Shaping a nanobody against S100-B

The starting design was a 114-residue nanobody resting its binding loops on a helical, largely nonpolar surface of its target, protein S100-B from birds (Neognathae).

Target sequence: MSELEKAMIAVIDAFHQYSGKEGDKHKLKKSELKELINNELPHFLGEIKDQETVDKVMEALDSNGDAECDFQEFVAFIAMVTAACHEFFEHE

Starting nanobody: QVQLQESGGGLVQAGGSLRLSCAASGSISIFSPEGWYRQAPGKQREFVAISFGKLIEYAGSVKGRFTISRDNAKNTVYLQMNSLEPEDTAVYYCNVRQSGRSYWGQGTQVTVSA

All structures were computed, and each effect on binding was a prediction from the modelled interface, never a measurement. Numbering runs sequentially along each chain, without an antibody scheme, and every edit belongs to the nanobody.

In CDR1, Phe31 lay against the target's Leu45, Phe77, Met80 and Val81. In CDR2, Phe52 met the target's Phe44, Ala84 and Cys85, and joined Ile50, Leu55 and Glu57 around its Phe88. Lys54 formed a backbone hydrogen bond with target His43, and Arg97 in CDR3 a salt bridge with target Glu87. This design served as the current lead at the outset.

Applied to it, Ile50 to Tyr, Ser51 to Tyr, Phe52 to Thr and Arg97 to Gln were predicted to disfavor binding strongly. The variant had no reliable pose, leaving only old contacts to reason from. Threonine could hardly cover the surface Phe52 had, and neutral glutamine could not keep the salt bridge to target Glu87.

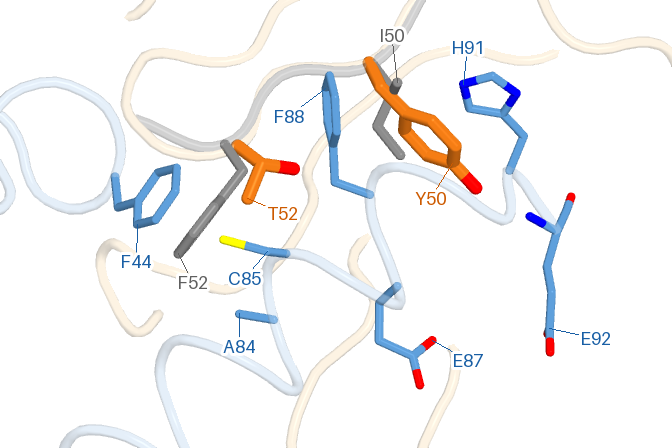
Phe52 to Thr and Ile50 to Tyr, laid onto the earlier pose near target Phe44, Phe88 and His91, with old side chains gray, new ones orange and target residues blue. Dashes in these pictures mark polar contacts in a single prediction; the text counts only contacts that most of the models share.

If Phe31 to Leu, Phe52 to Met and Leu55 to Tyr were made, binding would probably be badly compromised. No convincing complex emerged. Leucine and methionine kept the greasy character, but perhaps lacked the broad faces that the rings had offered to target residues such as Phe77 and Phe44.

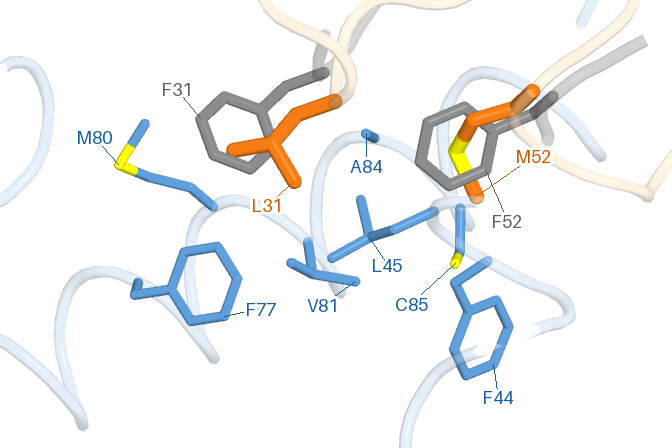
Phe52 to Met and Phe31 to Leu, near target Phe44, Phe77 and Met80.

Introduced into the current lead, Pro33 to Arg and Ser102 to Lys were a major predicted setback, leaving the placement uncertain. Ser102 in CDR3 had no steady partner, while Pro33 in CDR1 sat against target Ala84, Glu87 and Phe88. Despite the nearby acid, a long, charged arginine may have been too much for that spot.

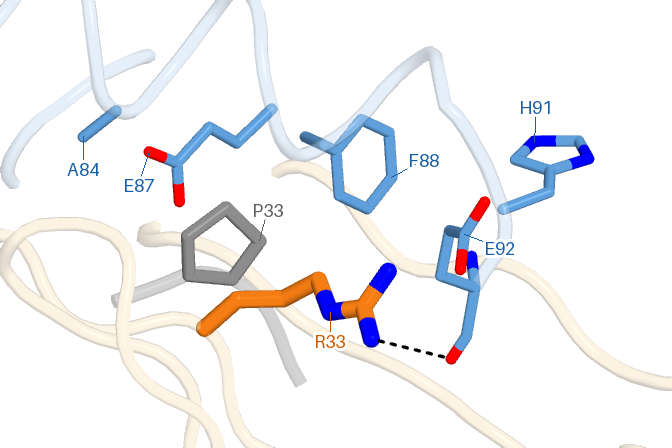
Pro33 to Arg, beside target Ala84, Glu87 and Phe88.

Once Phe31 to Ile, Phe52 to Pro, Lys54 to Phe and Glu57 to Lys were introduced, the nanobody became a far weaker predicted binder, with no settled pose. Both original rings were gone, proline constrained the CDR2 backbone, and a charge was reversed beside target Phe88 and His91. Any of these could have mattered.

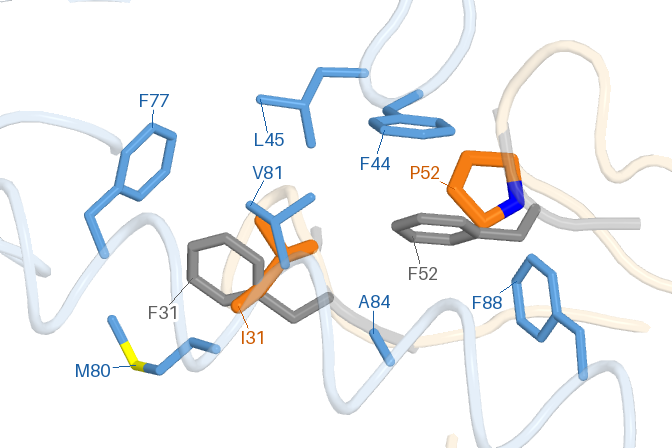
Phe31 to Ile and Phe52 to Pro, near target Phe44, Phe77 and Phe88.

Phe31 to Asn, Phe52 to Ser and Ile56 to Tyr were together expected to disfavor binding heavily. The variant could not be placed with confidence. Ile56 had only grazed target Phe88, so the likelier cost was offering small polar groups to the target's hydrophobic patch.

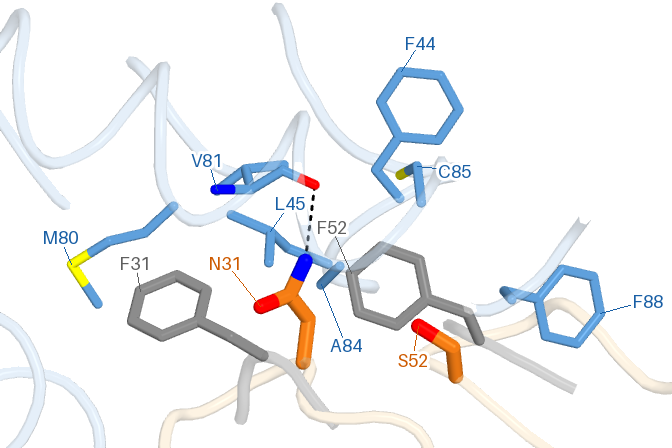
Phe31 to Asn and Phe52 to Ser, near target Leu45, Met80 and Phe88.

If Phe31 to Trp and Leu55 to Tyr were made, binding would probably be improved. Tryptophan kept the target's Leu45, Phe77, Met80 and Val81 as partners. Tyrosine held target Phe44 and Phe88 and added His43, while the nanobody's Ile30 reached target Thr53. Larger rings plausibly covered more surface, though neither edit was tested alone. Both were carried into the current lead.

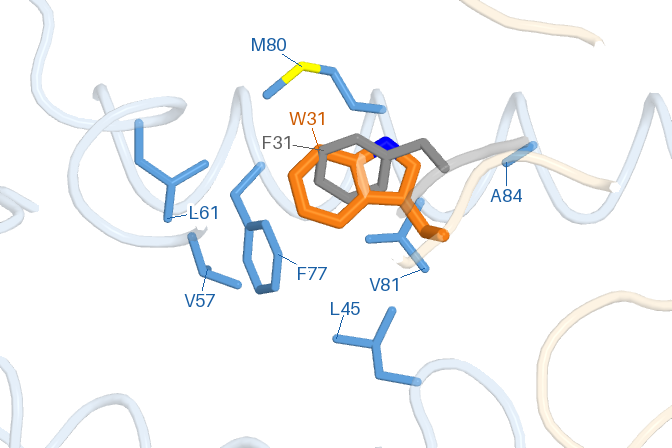
Phe31 to Trp, among target Leu45, Phe77, Met80 and Val81.

Introduced next, Ile30 to Leu, Gly53 to Asn, Lys54 to Ala and Tyr55 to Asn were a severe setback for predicted binding, and no dependable pose remained. Asparagine at 55 gave up the ring that had lain against target His43, Phe44 and Phe88, one plausible cause among several.

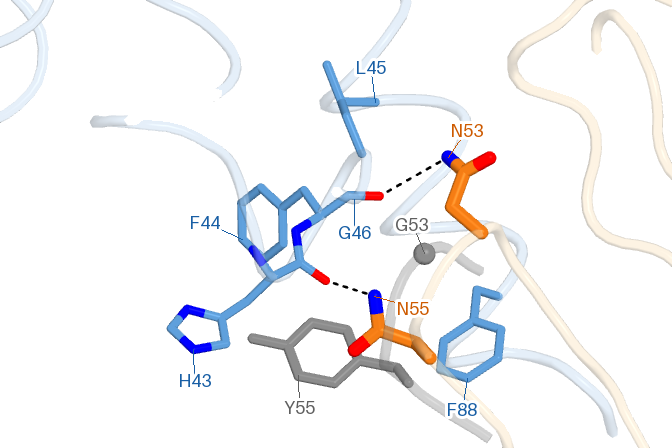
Tyr55 to Asn and Gly53 to Asn, near target His43, Phe44 and Phe88.

Once Ile50 to Thr and Phe52 to Arg were in place, the nanobody was expected to bind much more weakly. Its position was unresolved. Both old side chains had touched target Phe88, and burying a hydroxyl and a charge there would presumably have cost them favorable contact with water.

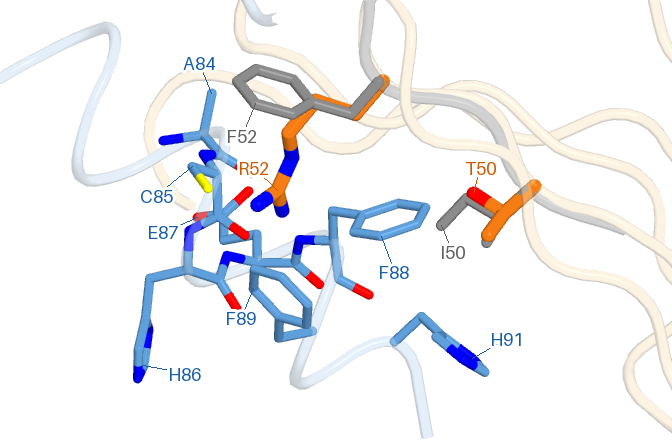
Phe52 to Arg and Ile50 to Thr, laid onto the earlier pose near target Cys85, Phe88 and His91.

Applied to the current lead, Ile30 to Leu, Gly53 to Lys and Gly100 to Gln sharply disfavored modelled binding, yielding no credible complex. Ile30 had rested on target Thr53 and Val57, but the glycines, in CDR2 and CDR3, had scarcely met the target. These contacts did not explain so large a loss.

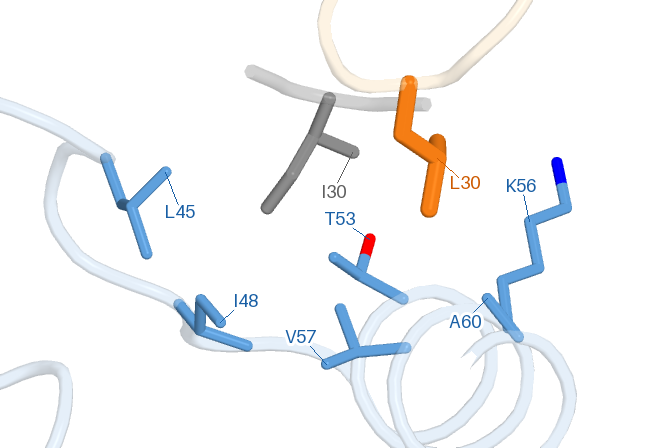
Ile30 to Leu, near target Thr53, Lys56 and Val57.

With Ile30 to Glu, Pro33 to Arg, Arg97 to Lys and Gly100 to Asn, binding would probably be greatly compromised. The pose was again uncertain. Lysine could in principle still pair with target Glu87, but charges now replaced nonpolar residues facing target Val57, Ala84 and Phe88, a likely mismatch.

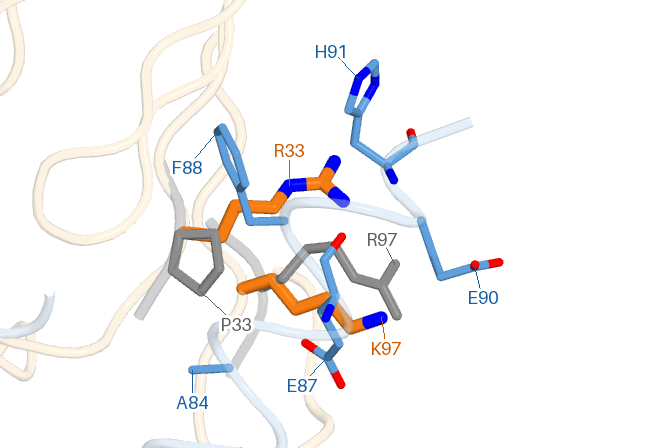
Pro33 to Arg and Arg97 to Lys, laid onto the earlier pose near target Glu87 and Phe88.

Trp31 to Tyr, Ile50 to Leu, Tyr55 to Phe and Gly100 to Ile amounted to a large predicted setback, without a trustworthy pose. Most were conservative swaps, and the old contacts gave no clear answer. Tyrosine's hydroxyl may have sat poorly near target Phe77 and Met80, or isoleucine may have strained CDR3.

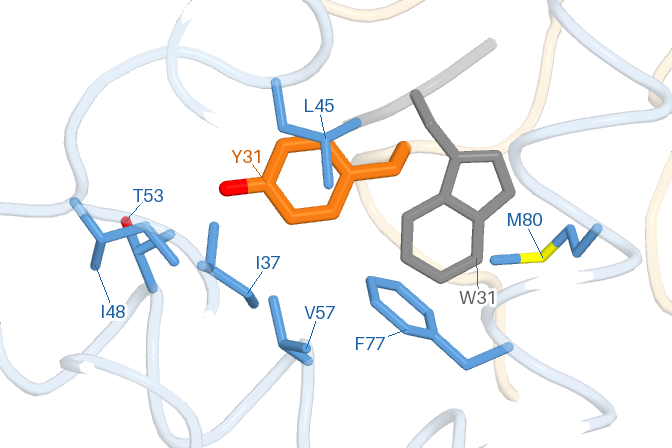
Trp31 to Tyr, near target Leu45, Phe77 and Met80.

Once Trp31 to Arg, Ile50 to Val, Gly53 to Tyr and Tyr55 to Ile were introduced, the nanobody became a far weaker binder in the prediction, with no clear placement. Arginine was the obvious suspect, since Trp31's hydrophobic partners on the target offered nothing to balance a charge.

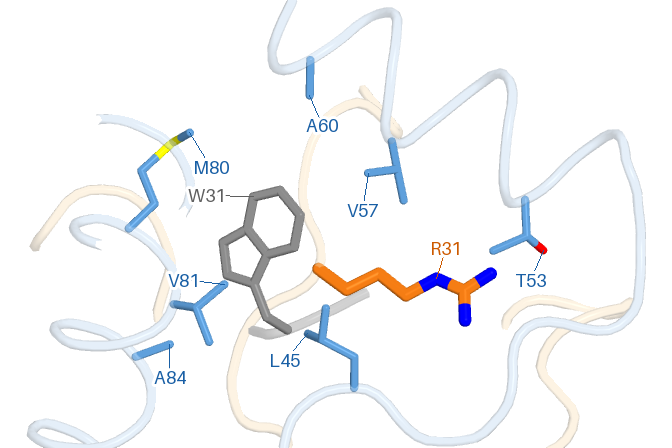
Trp31 to Arg, laid onto the earlier pose near target Leu45, Met80 and Val81.

Applied together, Ile30 to Val, Phe52 to Ile, Lys54 to Arg and Tyr55 to Trp were computed to disfavor binding strongly. No firm pose was found. Branched isoleucine may have fitted poorly where Phe52 had met target Ala84 and Cys85, and tryptophan may have crowded target Phe44.

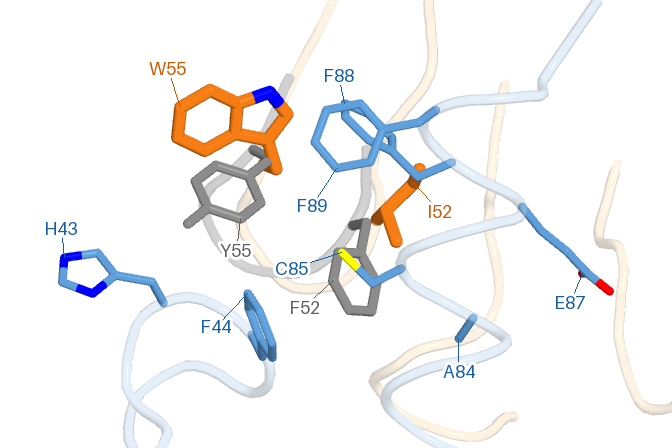
Phe52 to Ile and Tyr55 to Trp, near target Phe44, Cys85 and Phe88.

If Trp31 to Phe, Gly53 to Phe, Lys54 to Ala and Tyr55 to Leu were made, binding would probably be improved. Where Gly53 had only brushed target His43 and Phe44, the new ring met target Leu45 and Val57. Ala54 also touched that leucine, and its backbone hydrogen bond went to target Phe44 in place of His43. The restored Leu55 gave up His43 but added target Cys85 and Phe89, while the restored Phe31 lost Leu45 and kept its other partners.

Unedited residues shifted too: Phe52 traded target Phe44 for Leu45, and Ile30 left target Thr53 and Val57 for Lys56. The gain seemed to come from a reseating of the loops, which no single edit could claim. This variant became the current lead.

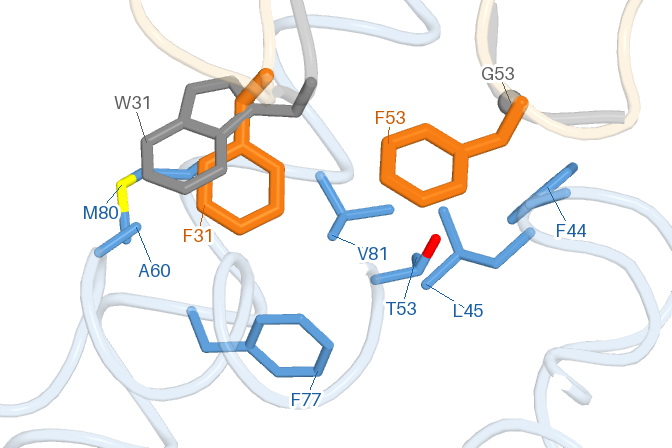
Trp31 to Phe and Gly53 to Phe, with the old binder laid onto the new pose near target Leu45, Phe77 and Met80.

Introduced into that design, Pro33 to Val, Glu34 to Asp and Ile56 to Val were a predicted improvement for binding. Val33 kept target Ala84 and Phe88 but let go of Glu87. Position 34 still had no steady partner, and position 56 still only skimmed target Phe88. Elsewhere, Ile30 regained target Val57 and Glu57 regained target Phe88, suggesting a subtle settling of the loops. All three edits joined the current lead.

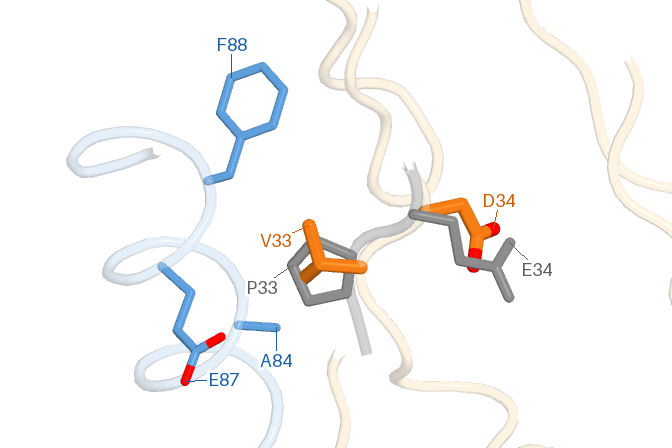
Pro33 to Val and Glu34 to Asp, near target Ala84, Glu87 and Phe88.

Once Ser51 to Glu, Phe52 to Tyr, Arg97 to Gly and Gly100 to Ser were added, the nanobody was predicted to be a much weaker binder, lacking a reliable pose. Arg97 by then made only glancing contact with target Glu87. Phe52, however, lay among target Leu45, Val81, Ala84 and Cys85, where even an added hydroxyl may have been unwelcome.

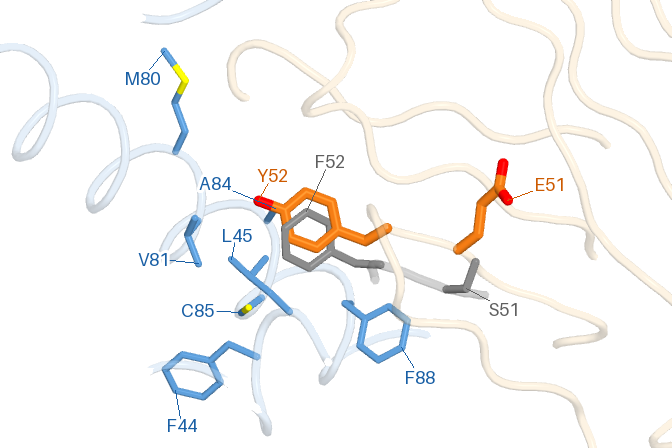
Phe52 to Tyr and Ser51 to Glu, near target Leu45, Val81 and Cys85.

Applied to the current lead, Ile50 to Arg, Phe52 to Pro and Leu55 to Phe greatly disfavored predicted binding, and the complex was poorly defined. All three nonpolar contacts changed at once, with a charge arriving beside target Phe88 and proline probably leaving Phe52's space unfilled.

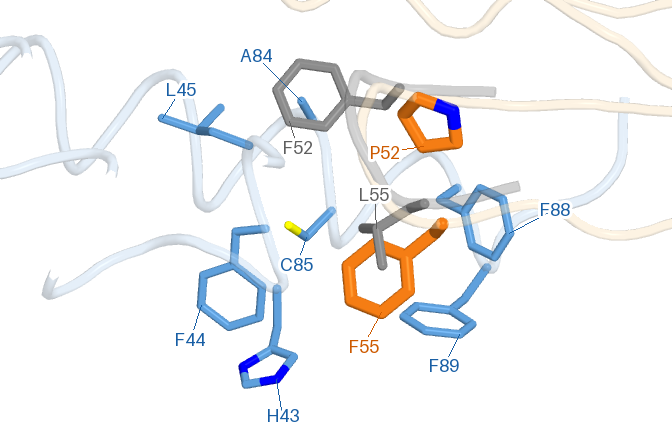
Leu55 to Phe and Phe52 to Pro, near target Phe44, Phe88 and Phe89.

The best design overall therefore carried Val33, Asp34, Phe53, Ala54 and Val56, and was predicted to bind far better than the start. In its confidently modelled interface, Phe31 also reached target Ala60 and Leu61. In the framework, Asn72 hydrogen-bonded to target Thr53 and Lys56, and Asn75 to that same lysine.

Final nanobody: QVQLQESGGGLVQAGGSLRLSCAASGSISIFSVDGWYRQAPGKQREFVAISFFALVEYAGSVKGRFTISRDNAKNTVYLQMNSLEPEDTAVYYCNVRQSGRSYWGQGTQVTVSA

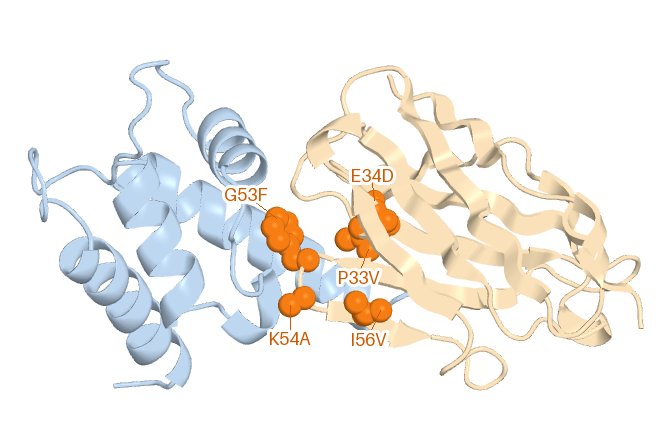
The final complex, with the target pale blue, the nanobody pale orange and side chains that differ from the start as orange spheres.

For this target, the predictions favored broad hydrophobic coverage. They preferred phenylalanine or tryptophan at nanobody position 31, facing target Phe77, Met80 and Val81, and phenylalanine at 52, facing target Ala84 and Cys85. Around target Phe88 they favored Ile50, leucine or tyrosine at 55, and compact valine or proline at 33. Phe53 with Ala54 suited target Leu45, alongside a backbone hydrogen bond, and Ile30 suited target Val57. The starting salt bridge did not need to persist.

The predictions argued against charged or small polar side chains at 30, 31, 33, 50 and 52, and above all against replacing Phe52, since every variant that did so fared far worse. Because edits always came in groups, these preferences remain inferences from combinations.